Researcher: The target is prophage integrase IntA from Thiothrix winogradskyi: MSLTDVQVRNVKPKDKDYKLSDGKGLFLLVKMNDSKLWRFNYHFQKKEKSLSVGAYSEVSLKMARQKRDEARRLLDEGKDPSLEKRLKKQLNARGRSQLS

The starting antibody Fv, numbered sequentially along each of its heavy (HC) and light (LC) chains, is: VH: QVQLVQSGAEVKKPGSSVKVSCKASGGTFGINEISWVRQAPGQGLEWMGWIEIPVGKPNYAQKFQGRVIITADESSNTAYMELNSLKSEDTAVYYCAKYTEDFTFDGDEVSYTLSVIWGQGTMVTVSS VL: DIVLTQTPLSLPVSLGDQASISCRSSQSFDPYSFDSYLHWYLQKPGQSPKLLIYKASKRESGVPDRFSGSGSGTDFTLKISRVEAEDLGVYFCSQRDWDDKYTFGAGTKLELK

Here is the predicted structure of the unmutated complex.
């Protein structure tokens, strides 16, 4: 079931880390220290993987959904979103704008 | 070890409501999903809905939307399922089940496990 | 709604037989998310259901290795390599869809010939 902005804003930390699911692999990880981190859990080549999407509130629910959908499009292309993120970061660090 | 203890059997008239409780014993609900599943005599399992702890956000099966209310009280470690406008076909054993998902993250890899614990069931009989 | 079709509905066996139970989903589950994978439960007579297999193929703790699950897409199978008396009962498959709703199959009764 989809989250709402109100739910995301108002969640409180508990005695351990916990997740709140938005669907299609996206969830908010609520840390004991009150950090709220968007993550996308997915399956790739028989491995269970997780993409770090960003921290709430810098990354809004809407932005997190957009990033989740982008990651799923990469999966449709047979690409690992975590690897693609690392490759893009490496290319940008070398001063080359990356390709299409 | 946590156990789920449900309220006792009930006999109801058509048109009335029933509220079944599900209490965690030997621990707490923690951070879990509590599902409600029913089973009519001699029939299979039918999922009714669940509630996400601690947020208290319910999700209902379409068949029960508008008739079922699922709630939880974290302070008492008790979840509730209320079914309104009862009919004879609602005669069933009603179960609660605690779904515990655990994730461990290591970079871009994750380890996932699922554990499910069921209550003993509550017989609800609807007859005139 | 997803419909899960189990076959057979009744499976008579002798102890020591191999048993195979099929579950077919009316819709393909999400190939990327492990939240929408198929699960298997056993309900022994007079008892509540118990989880056996989650994510199509993973055994829950304490489940003997004679139980194995397989499948992907719409077709899933539970196998018992050597049926024991404690394995008798009704087996249900269950799937979580994209809206986080669950569905159960109608059940397969594993019983002695």
């Amino acid at each position: 079931m989809s989250l709402t902005d109100v739910q995301v804003r108002n969640v409180k930390p508990k005695d351990k880390d916990y997740k709140l699911s938005d669907g299609k692999g996206l969830f908010l990880l609520v840390k004991m220290n009150d950090s709220k981190l968007w993550r996308f859990n997915y399956h790739f080549q028989k491995k269970e993987k997780s993409l770090s999407v960003g921290a709430y509130s810098e990354v809004s629910l809407k932005m997190a959904r957009q990033k989740r959908d982008e990651a799923r499009r990469l999966l449709d292309e047979g690409k690992d979103p975590s690897l693609e993120k690392r490759l893009k970061k490496q290319l940008n660090a070398r001063g080359r704008s990356q390709l299409s | 070890q946590v156990q789920l203890v449900q309220s006792g059997a009930e006999v109801k008239k058509p048109g009335s409501s029933v509220k079944v409780s599900c209490k965690a014993s030997g621990g707490t609900f923690g951070i879990n999903e509590i599902s409600w599943v029913r089973q009519a005599p001699g029939q299979g399992l039918e999922w009714m809905g669940w509630i996400e702890i601690p947020v208290g956000k319910p999700n209902y099966a379409q068949k029960f939307q508008g008739r079922v209310i699922i709630t939880a009280d974290e302070s008492s470690n008790t979840a509730y399922m209320e079914l309104n406008s009862l009919k004879s076909e609602d005669t069933a054993v009603y179960y609660c089940a605690k779904y515990t998902e655990d994730f461990t993250f290591d970079g871009d890899e994750v380890s996932y496990t699922l554990s499910v614990i069921w209550g003993q069931g509550t017989m609800v009989t609807v007859s005139s | 709604d997803i419909v899960l079709t189990q076959t057979p509905l009744s499976l008579p066996v002798s102890l020591g037989d191999q048993a195979s139970i099929s579950c077919r989903s009316s819709q393909s589950f999400d190939p990327y998310s492990f939240d929408s994978y198929l699960h298997w439960y056993l309900q022994k007579p007079g008892q509540s259901p118990k989880l056996l297999i989650y994510k199509a193929s993973k055994r829950e703790s304490g489940v003997p290795d004679r139980f194995s699950g397989s499948g992907s897409g719409t077709d899933f199978t539970l196998k018992i390599s050597r049926v024991e008396a404690e394995d008798l009962g009704v087996y249900f498959c269950s799937q979580r869809d994209w809206d986080d709703k669950y569905t159960f199959g109608a059940g397969t009764k594993l019983e002695l010939k």

Modeller: The structures and binding effects here are model predictions, so experiments might show something different.

Researcher: Should the variant with HC Val55→Ile and HC Gly56→Ser bind worse than the starting design?

Modeller: No, it is predicted to bind better, and it becomes the working design. Like valine, HC Ile55 rests against target Leu20, and its extra carbon may suit that hydrophobic neighbour. HC position 56 has no lasting target contact before or after, but neither mutation can be credited alone.

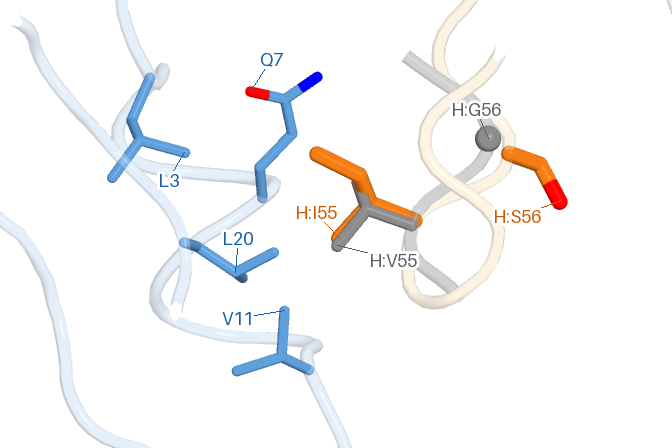
HC Val55→Ile and HC Gly56→Ser with target Leu3, Gln7, Val11 and Leu20, showing old side chains in gray, new ones in orange and target residues in blue. These views use one predicted model apiece and draw its polar contacts as dashes; the text goes by what most predictions agree on, which may be fewer bonds.

Researcher: How does predicted affinity change with HC Pro54→Leu and HC Phe103→Gln?

Modeller: It falls. The glutamine stays against target Lys19 and adds a hydrogen bond to Asn41. The leucine keeps target Tyr18 but trades Leu20 for Lys14, and HC Ile55 loses Leu20 too. Uncovering that hydrophobic residue may cost more than the new bond returns.

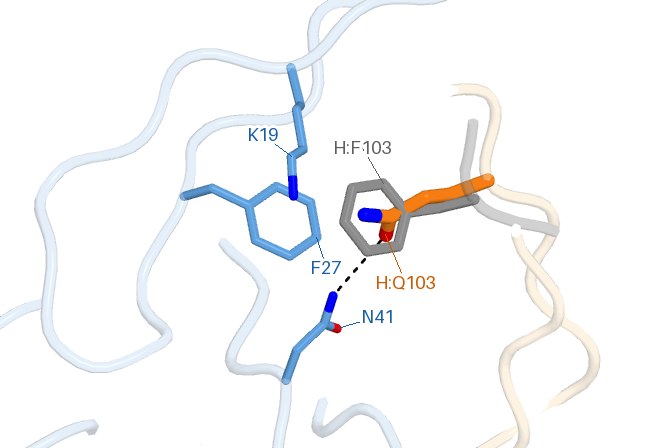
HC Phe103→Gln with target Lys19, Phe27 and Asn41.

Researcher: What would you anticipate from HC Phe103→Leu with HC Asp108→Gly?

Modeller: A decline in predicted binding. The leucine retains target Lys19 and also reaches Phe27. The glycine preserves a backbone hydrogen bond with target Ser50, but gives up the aspartate's contact with Ser82 and salt bridges to Lys49 and Arg86. Removing the acid from this basic patch is the likelier cause.

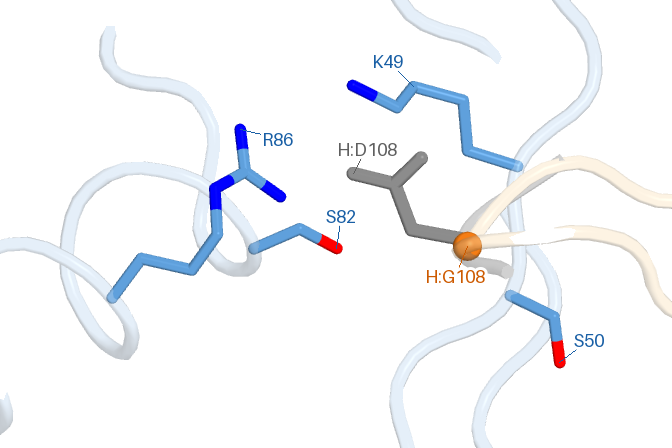
HC Asp108→Gly with target Lys49, Ser50, Ser82 and Arg86.

Researcher: True or false: HC Glu52→Phe would boost predicted affinity.

Modeller: True, predicted affinity goes up, and the mutation joins the working design. The glutamate only grazes target Leu20, whereas the phenylalanine packs against it. HC Phe103 also gains contact with target Tyr18. A nonpolar ring probably covers the leucine better than a charged group that prefers water.

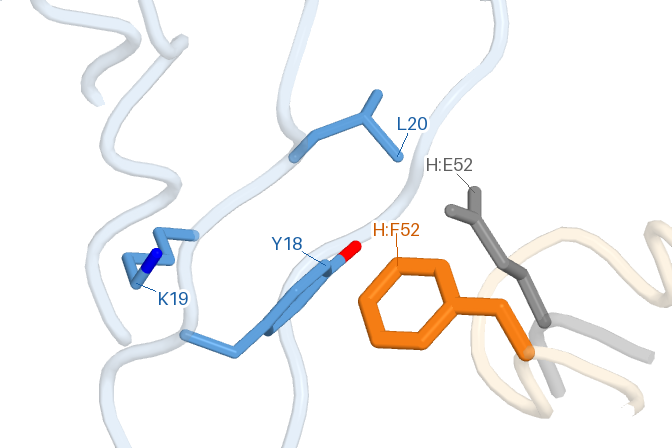
HC Glu52→Phe with target Tyr18, Lys19 and Leu20.

Researcher: What is the expected outcome of HC Ile31→Thr, HC Asn32→Asp and LC Phe34→Leu?

Modeller: Improved binding is expected, and all three are carried forward. The threonine keeps target Lys14, Lys16 and Tyr18, the leucine keeps target Asn41, Tyr42, His43 and Glu48, and HC position 32 still has no stable partner. The gains lie elsewhere: a backbone hydrogen bond from HC Glu101 to target Lys16, and a salt bridge from LC Asp35 to target Lys19. The loops may settle more favourably, though no single mutation can take the credit.

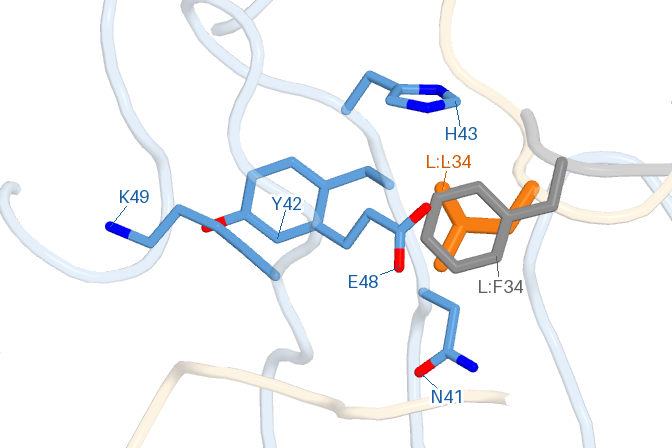
LC Phe34→Leu with target Asn41, Tyr42, His43, Glu48 and Lys49.

Researcher: How does the variant with HC Thr28→Ser, HC Phe103→Asn and HC Tyr112→Ser stack up against the working design?

Modeller: Roughly level in the predictions, so it is not adopted. HC positions 28 and 112 at most brush the target. The asparagine gives up the ring's packing against target Tyr18, Lys19 and Leu29, merely skimming Lys19 and Asn41. The contacts do not explain why that loss is tolerated.

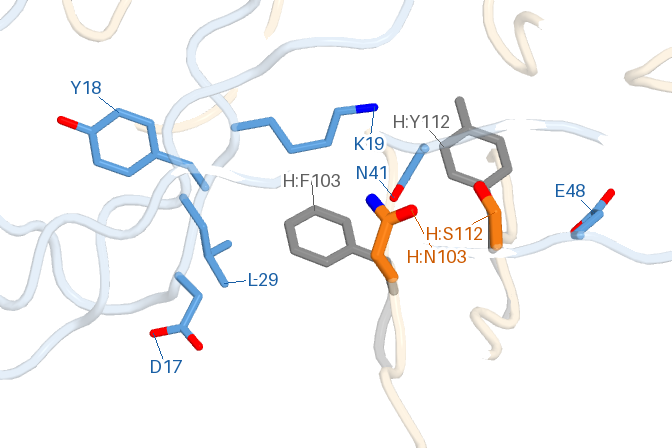
HC Phe103→Asn and HC Tyr112→Ser with target Tyr18, Lys19, Leu29, Asn41 and Glu48.

Researcher: Should HC Phe103→Asn with LC Tyr37→Ala bind worse than the working design?

Modeller: No, it is predicted to bind about the same, and the working design stays. The asparagine exchanges the ring's packing for a hydrogen bond to target Asn41, while the alanine loses the tyrosine's hydrogen bond to target His43. Either these changes offset each other or none matters much.

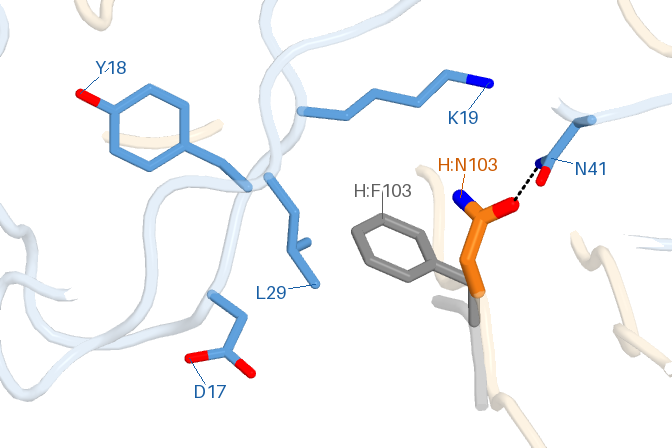
HC Phe103→Asn with target Tyr18, Lys19, Leu29 and Asn41.

Researcher: Describe the change in predicted affinity from HC Pro54→Lys and HC Asp108→Tyr.

Modeller: Predicted affinity falls sharply. The tyrosine keeps the backbone bond with target Ser50 and lies against Ser82 and Arg86, but both salt bridges disappear. The lysine leaves target Tyr18 for Lys14, and HC Phe105 and HC Val110 each lose some packing. Both mutations make the binder more positive beside basic target residues, a plausible reason for the drop.

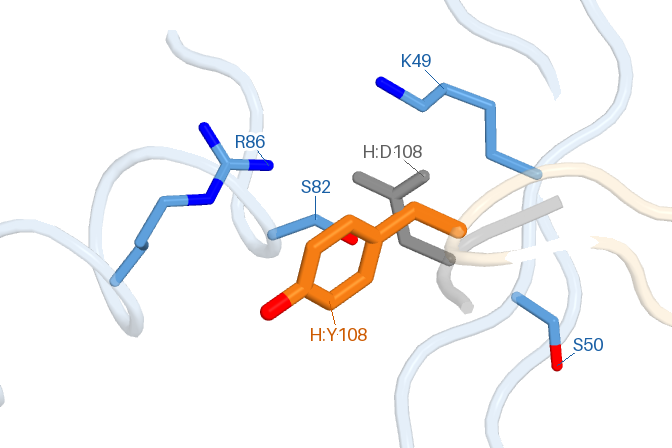
HC Asp108→Tyr with target Lys49, Ser50, Ser82 and Arg86.

Researcher: What would you anticipate from HC Tyr112→Ser alone?

Modeller: Essentially no change in predicted binding, so the tyrosine stays. It only brushes target Glu48, and the serine has no persistent contact, suggesting that this position contributes little.

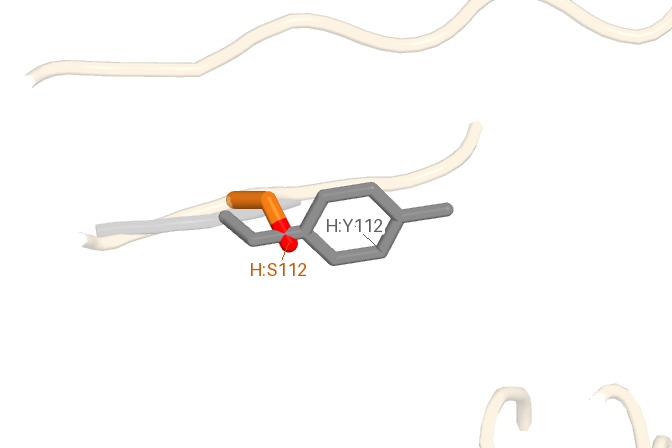
HC Tyr112→Ser, with no target residue close enough to be drawn.

Researcher: True or false: HC Phe52→Tyr with LC Tyr37→Val would boost predicted affinity.

Modeller: False; it stays level, and neither mutation is kept. The new tyrosine still covers target Leu20 and adds a hydrogen bond to the backbone of Lys19, while the valine loses the bond to target His43. Either aromatic ring seems acceptable at HC position 52, though a gain could be masking a loss.

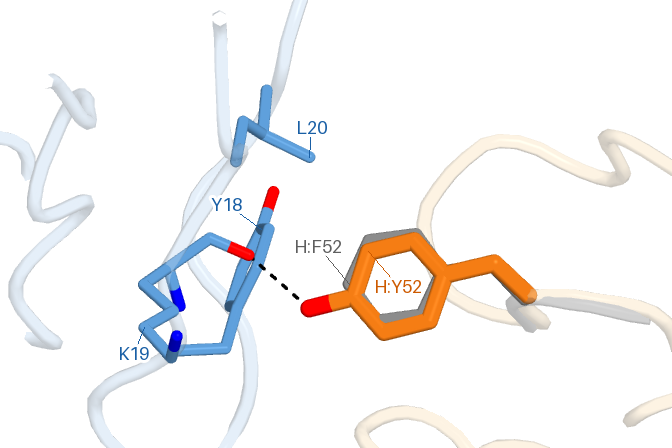
HC Phe52→Tyr with target Tyr18, Lys19 and Leu20.

Researcher: What is the expected outcome of HC Phe52→Ile and HC Gly107→Arg?

Modeller: Diminished binding is expected. The isoleucine meets target Met1 instead of Leu20, and LC Tyr32 loses its bond to the backbone of target Asp76. The arginine, like the glycine, hardly reaches target Arg39 and Ser50. Losing the ring over Leu20 may be responsible, but replacing a flexible glycine could also hurt.

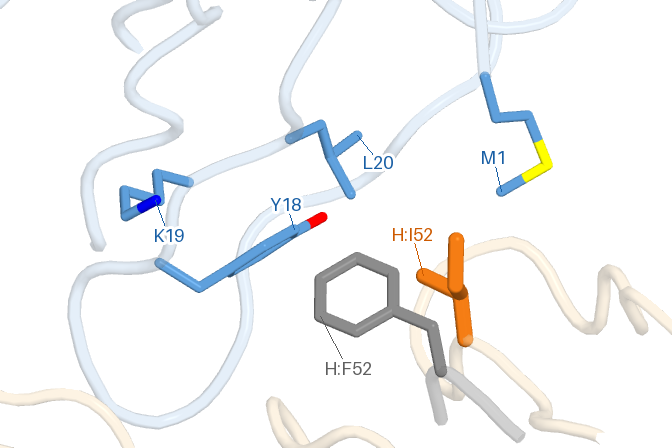
HC Phe52→Ile with target Met1, Tyr18, Lys19 and Leu20.

Researcher: How does the variant with HC Gly30→Leu, HC Glu101→Thr and HC Phe105→Tyr compare with the working design?

Modeller: Behind it on predicted binding. HC position 30 still only grazes target Lys14. The threonine loses the salt bridge to target Lys19 and the backbone bond to Lys16. The tyrosine keeps target Arg39 and Ser50 but loses Phe27 and Leu29, perhaps because its hydroxyl suits that hydrophobic patch poorly. Either set of losses could explain the decline.

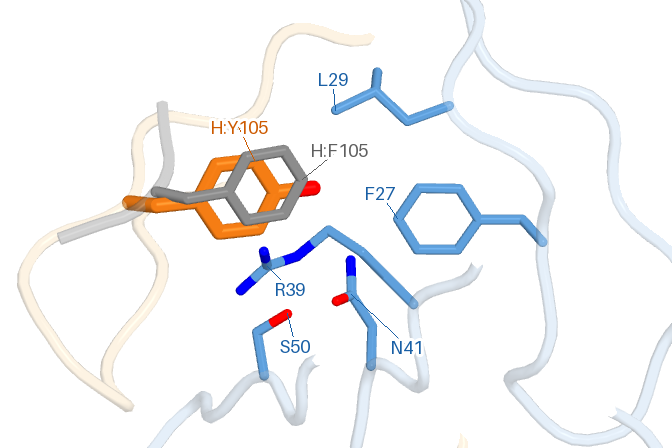
HC Phe105→Tyr with target Phe27, Leu29, Arg39, Asn41 and Ser50.

Researcher: Should the variant with HC Gly30→Ser, HC Pro54→Gly and LC Tyr32→Asp bind worse than the working design?

Modeller: Yes, it is predicted to bind far worse. The aspartate keeps the backbone bond with target His43 and the contact with Leu75. However, where the tyrosine packs against and hydrogen-bonds to target Asp76, it places a like charge that probably repels. The glycine loses target Tyr18 and may loosen its loop, while the serine only skims target Lys14 and Asp15.

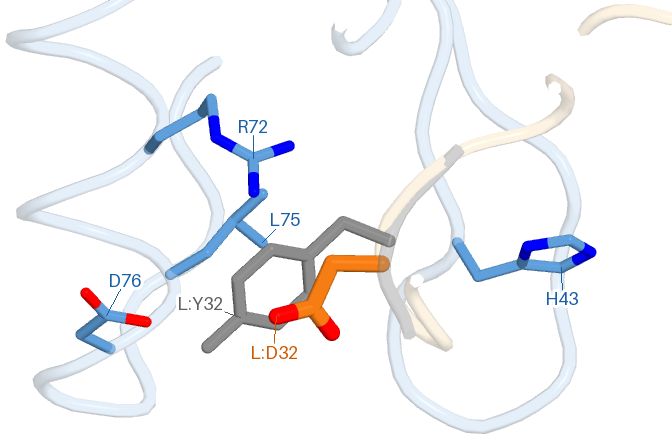
LC Tyr32→Asp with target His43, Arg72, Leu75 and Asp76.

Researcher: How does predicted affinity change with HC Phe103→Asn alone?

Modeller: It holds steady, and the phenylalanine stays. Packing against target Tyr18, Lys19 and Leu29 gives way to glancing contacts with Lys19 and Asn41, while HC Glu101 gains packing against Lys19. The ring appears dispensable, which points to HC Pro54→Leu and HC Asp108→Gly as the likelier causes of the earlier paired declines.

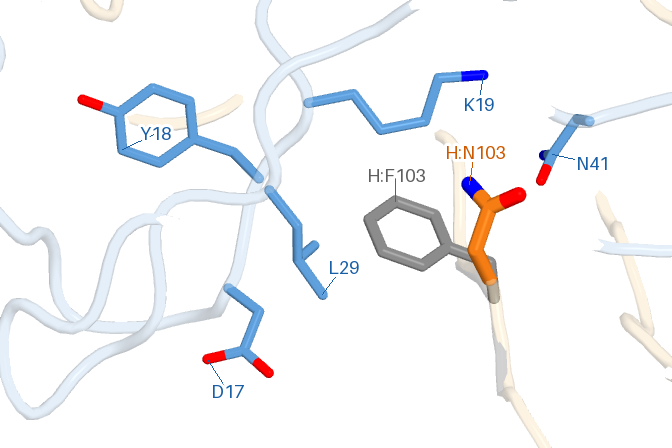
HC Phe103→Asn with target Asp17, Tyr18, Lys19, Leu29 and Asn41.

Researcher: What would you anticipate from HC Pro54→Arg, LC Tyr32→Asn and LC Tyr37→Pro?

Modeller: A steep decline in predicted binding. The arginine keeps target Tyr18 but brings positive charge beside Lys14. The asparagine retains only target Leu75, losing the hydrogen bonds with His43 and Asp76, and the proline removes another bond to His43. Repulsion and a disturbed LC loop may both contribute.

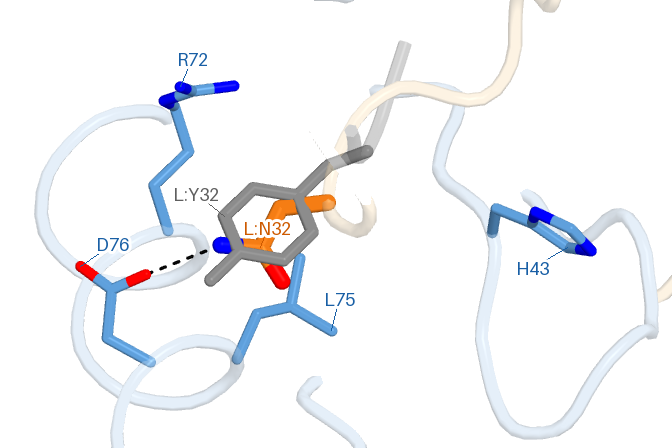
LC Tyr32→Asn with target His43, Arg72, Leu75 and Asp76.

Researcher: Which design comes out best overall?

Modeller: The one carrying HC Ile31→Thr, HC Asn32→Asp, HC Glu52→Phe, HC Val55→Ile, HC Gly56→Ser and LC Phe34→Leu. It is predicted to bind far better than the start, with a confidently modelled interface. Its sequence is: VH: QVQLVQSGAEVKKPGSSVKVSCKASGGTFGTDEISWVRQAPGQGLEWMGWIFIPISKPNYAQKFQGRVIITADESSNTAYMELNSLKSEDTAVYYCAKYTEDFTFDGDEVSYTLSVIWGQGTMVTVSS VL: DIVLTQTPLSLPVSLGDQASISCRSSQSFDPYSLDSYLHWYLQKPGQSPKLLIYKASKRESGVPDRFSGSGSGTDFTLKISRVEAEDLGVYFCSQRDWDDKYTFGAGTKLELK

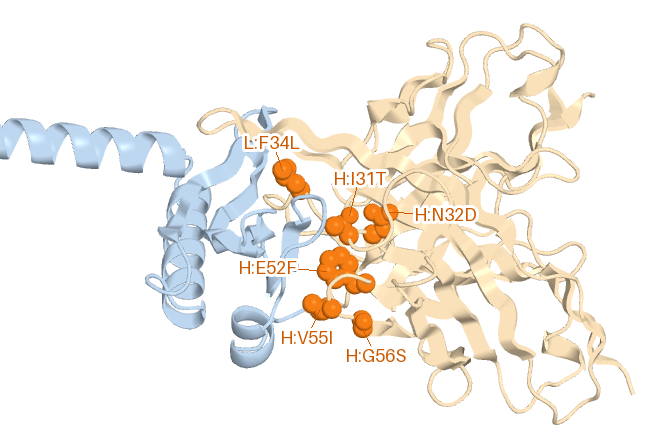
The final complex, with the target pale blue, the binder pale orange and side chains that differ from the start as orange spheres.

Researcher: What does this target want from a binder?

Modeller: The predictions favour hydrophobic cover for target Tyr18 and Leu20: an aromatic ring at HC position 52, the only gain traced to one mutation, alongside HC Pro54 and HC Ile55. They favour acids facing basic residues, with HC Glu101 at target Lys19 and HC Asp108 at target Lys49 and Arg86. They also favour HC Phe105 against target Phe27 and Leu29, and LC Tyr32 at target His43, Leu75 and Asp76. Apart from the first, these preferences are inferred from combined mutations.

HC Phe103, HC Tyr112 and probably LC Tyr37 tolerate some smaller side chains. The predictions argue against replacing HC Pro54, removing those acids, or placing positive charge beside target Lys14 or negative charge beside target Asp76.